# Antibody side chains against a HicB-like antitoxin

The target is the HicB-like antitoxin of toxin-antitoxin system domain-containing protein from the Parcubacteria group.

Target sequence: MAIQKHTKTNVLNLTLTVQVFKEGKYFVSYNPELKVASCGKNIDEAKEKLKEAISGFLKSAKAMNTLDEIMEEAGFSYKKHQWFTPDLLVMDRLSLAF

Starting antibody Fv, numbered sequentially along each chain: VH: EVQLVQSGAEVKKPGSSVKVSCKASGGSFSKYVISWVRQAPGQGLEWMGGINTGAGTTNYAQKFQGRVTITADESTSTAYMELSSLRSEDTAVYYCARFPYDDPENDYYSWGQGTLVTVSS VL: NFMLTQPHSVSESPGKTVTISCTRSSGRIRSKSLYWYQQRPGSAPTTVIYRGNKRPSGVPDRFSGSIDSSSNSASLTISGLKTEDEADYYCQSTDARSLTLVFGGGTKLTVL

This is the structural model for those sequences.
């Protein structure tokens, strides 16, 4: 289930970046905005586990009144009572010889 | 208005365990965290860990990881903190505190009366 | 984690004003996760300030809280001091990444 922006409810709806890397037999999932990682036996499991980890982290942050701090540090902007994801403009790889 | 009533004082030997209870009564429905904070004689407040009763998730201070277990029983409105492998340095007053995070007008801790745990040979 | 540093003690006369500081060692101090507790001798702590500057019901308006971003500190101010204000005062915040509570070392207020 994807996180979506929704203006009619009190739930937090977010669109978040997912990166998946293969590490040995396992797949590591990572969200660069919130710096949360998870893993799975395949890509789909790694993504599902990441969604669960992010949700748990944000719920805990809300329960401790630190959600605003986490979101601001991740580059989200708060407007009209909702959080807006920072724009991802470029994803690239650089080649470096040294 | 919520009241937190803790179990009575305990005297324990080194190496044993203690389990302190914290019963909530009164107040309105809300989602909350129960935190456990201790205070050694003449010392300040030290957070041990907490439980989000709505989600059932726990979080512990690194110092206590592996020795402390925090649980809650919603049917009795009671939280528990169990500290194992007791040492004389664990002699302290142990407080529970309740944070109703789903009530923004009152999202601050209410404290129990404290439970003295004395660890001596 | 960060540390919260408070003076060990402060004293002031009845009717006067005292300010107790709470300085965060790293990362920005944040009002939404900044609390002050009063602990009278032999008693459990009670919350006197939450969200940096709000008072629970029943806390007198002579208690106030503030944040100073430039010094990365919070302050508890008690005006019109009464002898009943003699207590230990703790600030507390939350480490947002680790989701742990951090208490200041406490300040003993003496009302003379």
């Amino acid at each position: 289930m994807a996180i979506q922006k929704h203006t009619k409810t009190n739930v937090l709806n977010l669109t978040l970046t997912v990166q998946v890397f293969k590490e040995g037999k396992y797949f590591v999932s990572y969200n660069p905005e919130l710096k949360v990682a998870s893993c799975g036996k395949n890509i789909d499991e790694a993504k599902e586990k990441l969604k669960e980890a992010i949700s748990g982290f944000l719920k805990s942050a809300k329960a401790m009144n630190t959600l605003d701090e986490i979101m601001e540090e991740a580059g989200f902007s708060y407007k009209k009572h909702q959080w807006f994801t920072p724009d991802l403009l470029v994803m690239d790889r650089l080649s470096l010889a040294f | 208005e919520v009241q937190l009533v803790q179990s009575g004082a305990e005297v324990k030997k080194p190496g044993s365990s203690v389990k302190v209870s914290c019963k909530a009564s009164g107040g309105s429905f809300s989602k909350y965290v129960i935190s456990w904070v201790r205070q050694a004689p003449g010392q300040g407040l030290e957070w041990m860990g907490g439980i989000n009763t709505g989600a059932g998730t726990t979080n512990y201070a690194q110092k206590f990881q592996g020795r402390v277990t925090i649980t809650a029983d919603e049917s009795t409105s009671t939280a528990y903190m169990e500290l194992s492998s007791l040492r004389s340095e664990d002699t302290a007053v142990y407080y529970c505190a309740r944070f109703p995070y789903d009530d923004p007008e009152n999202d601050y801790y209410s404290w129990g009366q404290g439970t003295l745990v004395t660890v001596s040979s | 984690n960060f540390m919260l540093t408070q003076p060990h003690s402060v004293s002031e006369s009845p009717g006067k004003t005292v300010t107790i500081s709470c300085t965060r060692s790293s990362g920005r101090i944040r009002s939404k996760s900044l609390y002050w507790y009063q602990q009278r001798p032999g008693s459990a702590p009670t919350t006197v300030i939450y969200r940096g500057n709000k008072r629970p019901s029943g806390v007198p308006d002579r208690f106030s809280g503030s944040i100073d971003s430039s010094s990365n500190s919070a302050s508890l101010t008690i005006s019109g001091l009464k002898t009943e204000d003699e207590a230990d005062y703790y600030c507390q915040s939350t480490d947002a990444r680790s989701l742990t509570l951090v208490f200041g070392g406490g300040t003993k207020l003496t009302v003379l």

All structures and outcomes here are computed predictions, untested by experiment.

## The light-chain loops and their heavy-chain neighbors

Light-chain R30K/A96M on the binder: predicted binding far down versus the reference, meaning the best design so far, initially the starting Fv. Light-chain Arg30 originally forms salt bridges with target Glu72 and Glu73, while Ala96 nestles against target Thr66, Glu69 and Ile70. The variant cannot be placed reliably. Lysine keeps the charge, so crowding by methionine is the likelier cause.

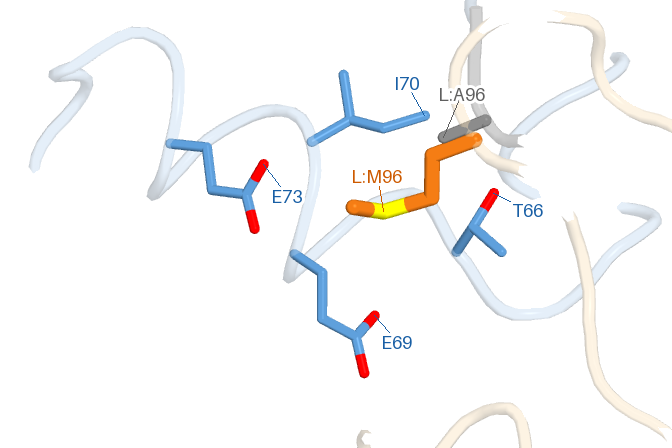
Light-chain A96M near target Thr66, Glu69 and Ile70, with the old side chain gray, the new one orange and target residues blue. The close-ups each come from a single predicted structure, whose polar contacts are dashed; only those that persist from model to model count as bonds in the text.

The heavy-chain N52Y plus light-chain R30H variant is predicted to bind about as strongly as the reference. Heavy-chain Asn52 only grazes target Ala63, whereas tyrosine rests on Ser60 and Met64. Light-chain His30 still meets target Glu69 but loses the salt bridges. Gains and losses may cancel, and neither swap is kept.

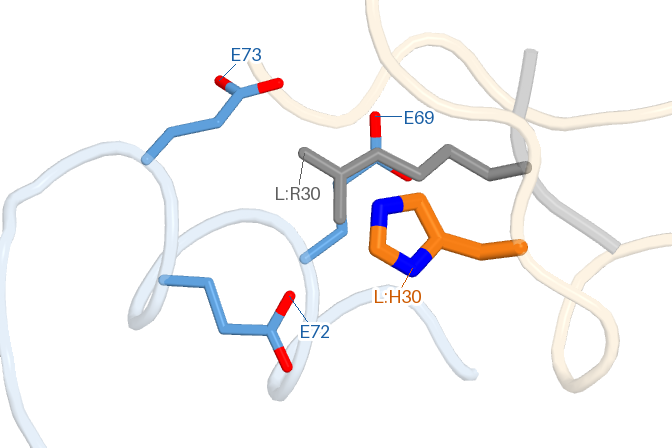
Light-chain R30H beside target Glu69, Glu72 and Glu73.

It seems that heavy-chain Y101F plus light-chain T94D, when placed in the reference, is very unfavorable to predicted binding. Heavy-chain Tyr101 normally leans on target Ala63, and light-chain Thr94 on target Met64 and Thr66. No dependable complex emerges. Phenylalanine preserves the ring, which points toward the cost of burying aspartate beside methionine.

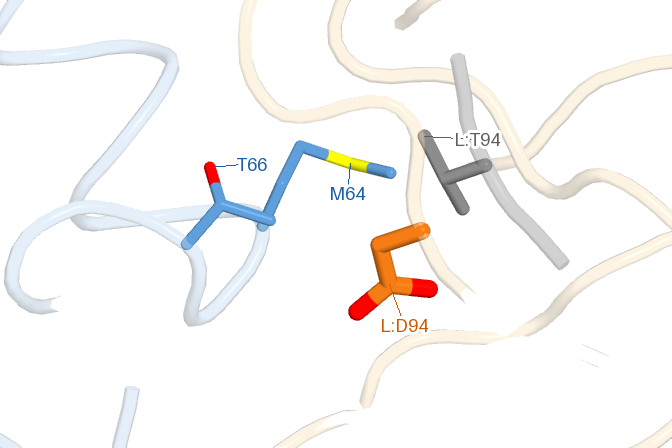
Light-chain T94D beside target Met64 and Thr66.

In silico, the light-chain R97Y/L99D variant's affinity declines sharply relative to the reference. Light-chain Arg97 starts out hydrogen-bonded to the target's Leu34 backbone, with Leu99 lying against target Phe57, Ser60, Ala61 and Met64. The new contacts are uncertain, but aspartate should suit that largely nonpolar patch poorly, and tyrosine may sacrifice the hydrogen bond.

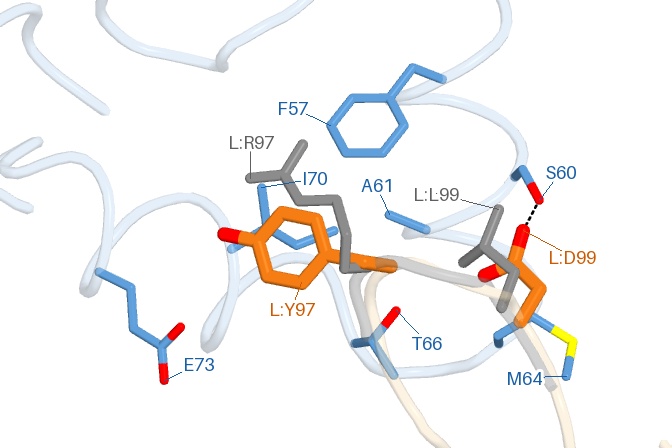
Light-chain R97Y/L99D with target Phe57, Ser60, Ala61 and Met64.

Heavy-chain N52K plus light-chain L101F on the binder: predicted binding down versus the reference. Heavy-chain Asn52 and light-chain Leu101 merely brush target Ala63 and Met64, respectively. The variant has no trustworthy placement, so contacts cannot tell us whether the added charge or the added bulk is responsible.

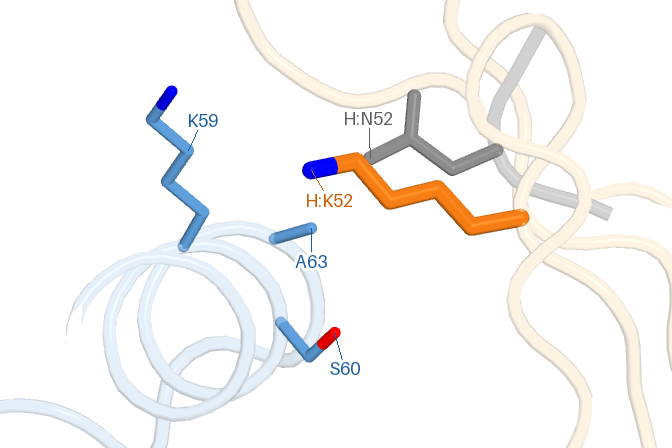
Heavy-chain N52K near target Lys59, Ser60 and Ala63.

The light-chain R97D/L101F variant is expected to bind much less strongly. Its position on the target is unresolved, but a short aspartate probably cannot reproduce arginine's reach to target Leu34 and Phe57. L101F recurs from the previous design and may share the blame.

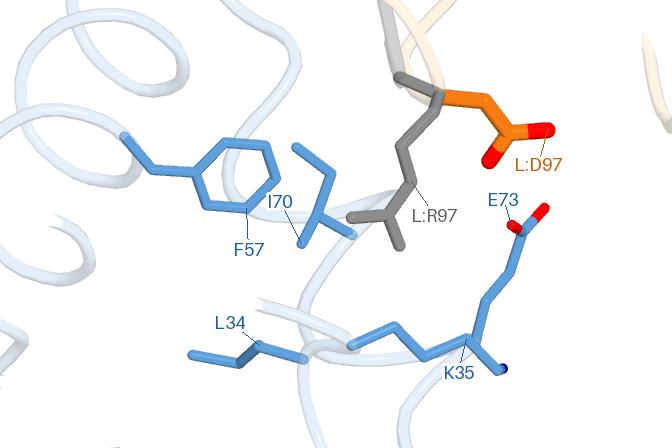
Light-chain R97D near target Leu34, Lys35 and Phe57.

## Around target Ala63

It seems that heavy-chain F99K plus light-chain R30Y is favorable to predicted binding. Heavy-chain Phe99 hardly reaches target Ala63 and Asn65, while lysine hydrogen-bonds to the Ala63 backbone. Carbonyls near a helix end are good partners for an ammonium group, which may explain the gain. Heavy-chain Val33 also settles against target Ala63 and Met64, and light-chain Tyr30 stays on target Glu69 without arginine's salt bridges. Both swaps enter the reference.

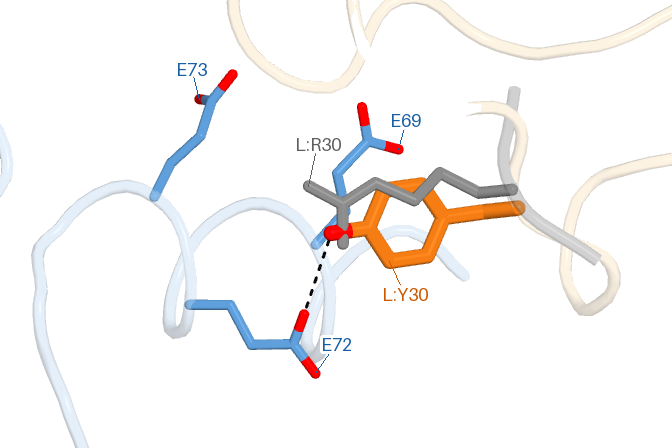
Light-chain R30Y beside target Glu69, Glu72 and Glu73.

In silico, the heavy-chain K99E/Y108H variant's affinity falls far below the new reference's. No convincing complex forms. Glutamate cannot donate lysine's hydrogen bond to target Ala63, and heavy-chain Tyr108 has no consistent target contact to lose, so the charge reversal is the main suspect.

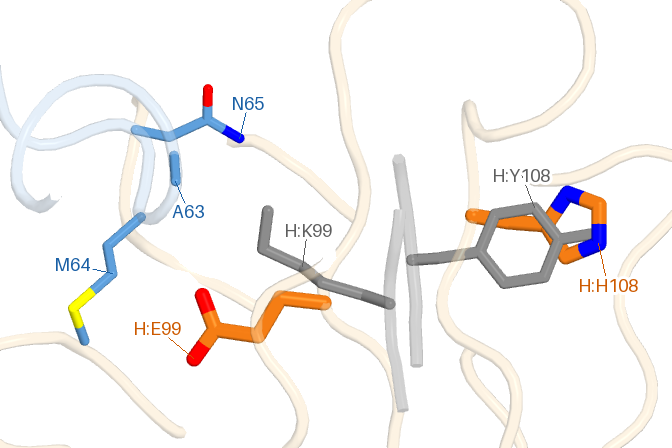
Heavy-chain K99E/Y108H with target Ala63, Met64 and Asn65.

Heavy-chain N52I/D102L on the binder: predicted binding up versus the reference. Isoleucine turns asparagine's glancing contact into packing against target Ser60 and Ala63, small residues that plausibly leave room for a branched hydrophobe. Heavy-chain Asp102 only skims target Lys62, and leucine finds no lasting partner. The contacts point to N52I, though neither swap is tested alone. Both carry forward.

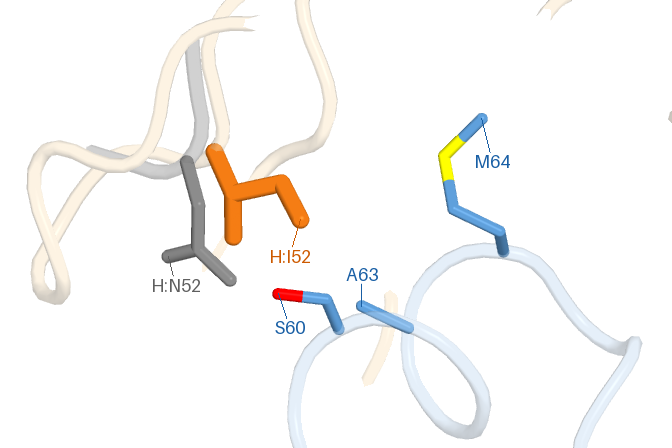
Heavy-chain N52I beside target Ser60, Ala63 and Met64.

## The target surface from Ser60 to Glu72

The light-chain R51K/A96T variant is predicted to bind less strongly. Lysine, like arginine, scarcely meets target Asn65, and threonine keeps alanine's target partners Thr66, Glu69 and Ile70. However, light-chain Tyr30 trades a hydrogen bond with target Glu72 for contact with Asp68, and light-chain Ser33 leaves target Asn65. The branched threonine may be nudging the neighboring loop.

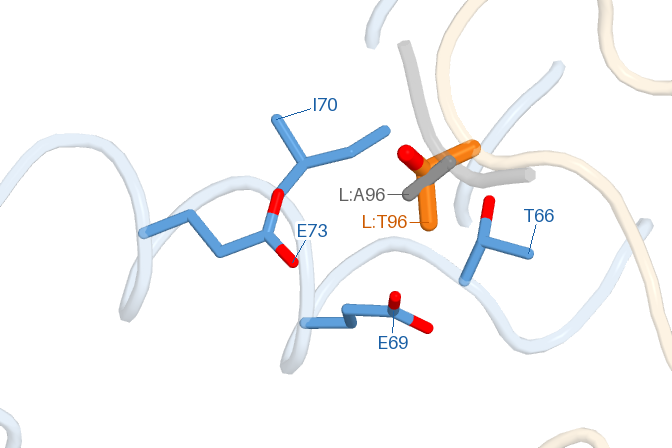
Light-chain A96T among target Thr66, Glu69 and Ile70.

It seems that light-chain K32I/S33N, when placed in the reference, is inconsequential for modelled binding. Lysine's salt bridge to target Asp68 gives way to isoleucine resting on Asn65. Where serine simply touches target Asn65, asparagine hydrogen-bonds to its backbone. The trade looks even, and the reference stays.

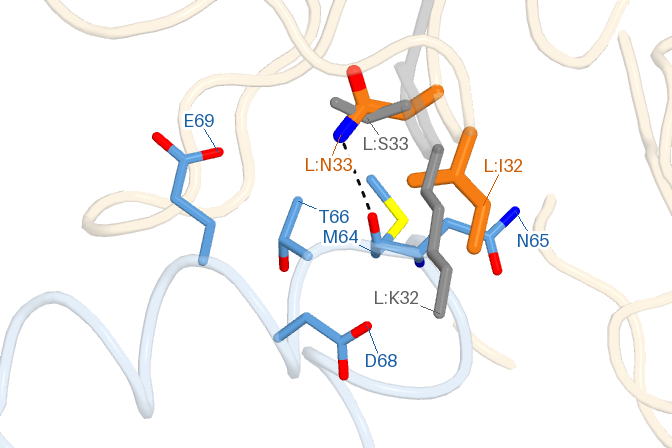
Light-chain K32I/S33N near target Asn65 and Asp68.

In silico, affinity of the heavy-chain I52N plus light-chain L99Q variant declines relative to the reference. Restoring asparagine gives up isoleucine's packing. Glutamine hydrogen-bonds to target Ser60 and Thr66 but loses leucine's contact with Phe57, and light-chain Tyr30 again releases target Glu72. The new polar bonds apparently do not repay these losses.

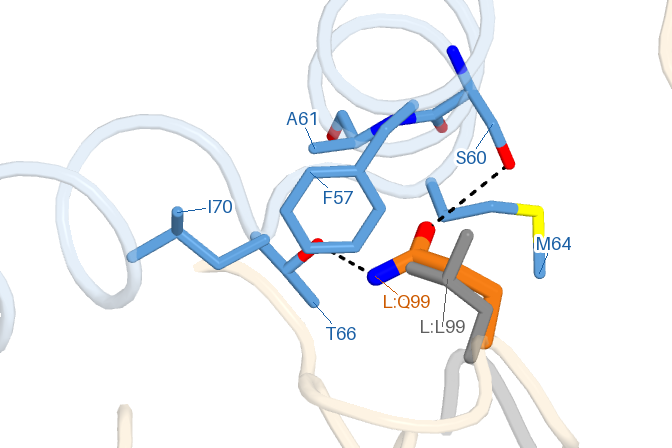
Light-chain L99Q among target Phe57, Ser60, Met64 and Thr66.

Light-chain K32D/R51L on the binder: predicted binding flat versus the reference. The salt bridge to target Asp68 becomes a close approach of like charges, while leucine remains as marginal to target Asn65 as arginine. The contacts alone would suggest a penalty, but perhaps solvent screens these charges. Neither swap is kept.

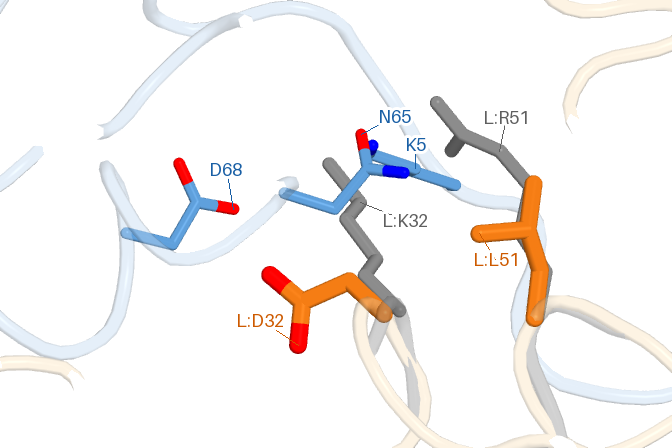
Light-chain K32D/R51L near target Lys5, Asn65 and Asp68, with the old binder laid onto the new pose.

## The heavy-chain loops along the target helix

The heavy-chain I52N/K99E variant is expected to bind much less strongly. It removes both the isoleucine against target Ser60 and Ala63 and the lysine bonded to the Ala63 backbone, leaving no reliable bound arrangement. Both designs containing K99E fall steeply, which suggests an acid is unwelcome there.

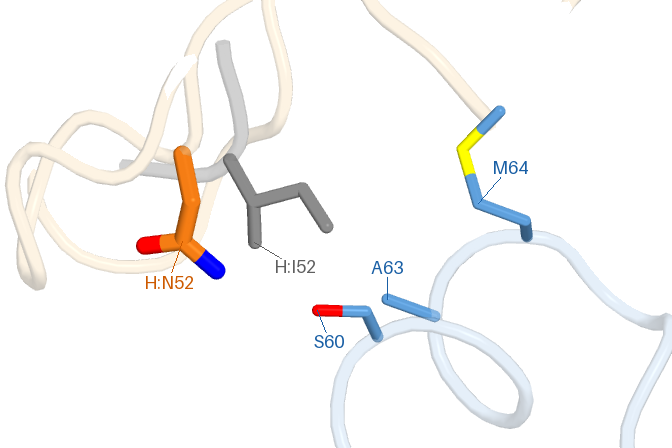
Heavy-chain I52N near target Ser60, Ala63 and Met64, with the variant laid onto the earlier design's pose.

It seems that heavy-chain A55L/T58I, when placed in the reference, is favorable to predicted binding. Neither original residue consistently engages the target, nor does the new isoleucine, but leucine reaches target Lys59, whose long side chain offers nonpolar surface. Heavy-chain Ile52 now also meets target Met64, and heavy-chain Thr57 hydrogen-bonds to target Ser60, suggesting that the whole loop seats more closely. This becomes the reference.

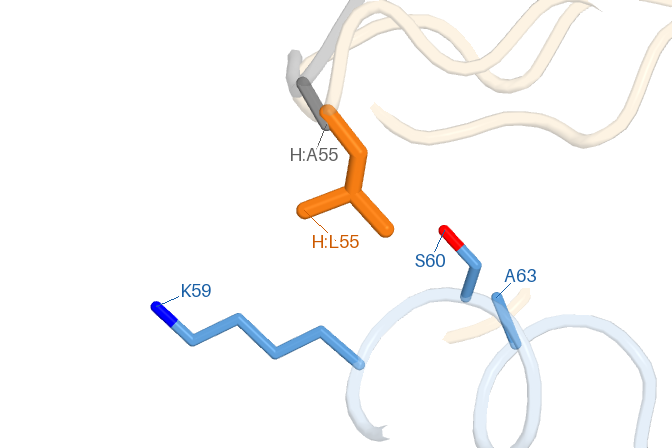
Heavy-chain A55L beside target Lys59, Ser60 and Ala63.

In silico, affinity of the heavy-chain V33S plus light-chain R51S variant is on par with the reference. Valine's packing against target Ala63 and Met64 shrinks to a faint touch on Met64. Light-chain Arg51 hydrogen-bonds to target Asn65 in this reference, and serine loses that link. Light-chain Tyr30 gains packing against target Glu72, but the contacts do not fully explain the tolerance. The reference stays.

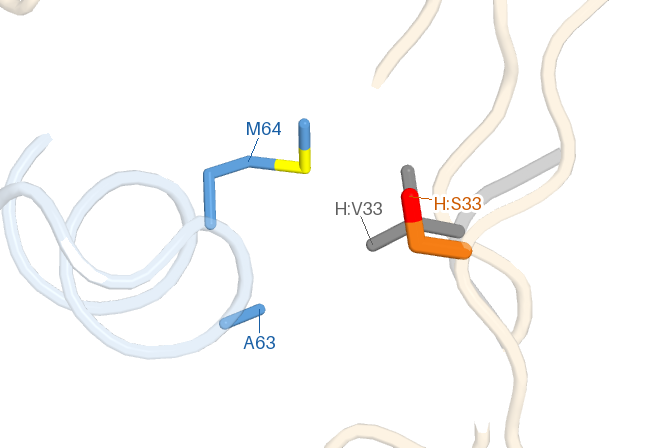
Heavy-chain V33S beside target Ala63 and Met64.

## The whole interface

The best design carries heavy-chain N52I/A55L/T58I/F99K/D102L and light-chain R30Y. It is predicted to bind far better than the start, with moderate confidence in the modelled interface.

Final sequence: VH: EVQLVQSGAEVKKPGSSVKVSCKASGGSFSKYVISWVRQAPGQGLEWMGGIITGLGTINYAQKFQGRVTITADESTSTAYMELSSLRSEDTAVYYCARKPYLDPENDYYSWGQGTLVTVSS VL: NFMLTQPHSVSESPGKTVTISCTRSSGRIYSKSLYWYQQRPGSAPTTVIYRGNKRPSGVPDRFSGSIDSSSNSASLTISGLKTEDEADYYCQSTDARSLTLVFGGGTKLTVL

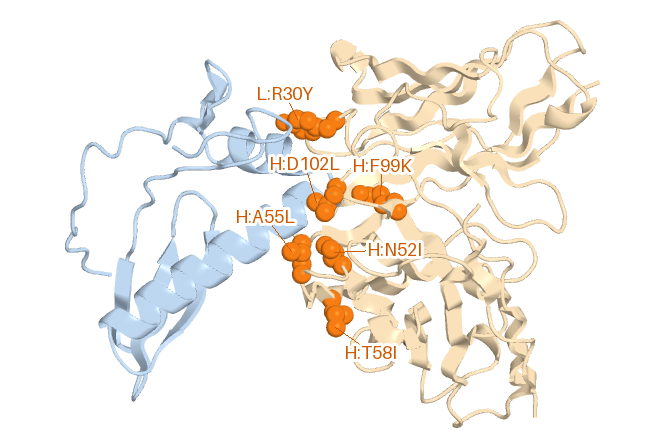
The final complex, with the target pale blue, the binder pale orange and side chains that differ from the start as orange spheres.

Because the swaps come in pairs, single-position preferences are inferences. The predictions favor gripping the target helix around Ser60, Ala63 and Met64 with both chains. On the heavy chain, that means aliphatic side chains at 52 and 55 and a hydrogen-bond donor such as lysine at 99. On the light chain, it means keeping uncharged Thr94, small Ala96, long Arg97 and hydrophobic Leu99.

Salt bridges from light-chain 30 and 32 appear dispensable, with tyrosine serving at 30, and light-chain 51 seems permissive. The predictions argue against extra bulk at light-chain 96 or 101, and especially against acids at heavy-chain 99 or light-chain 94, 97 and 99.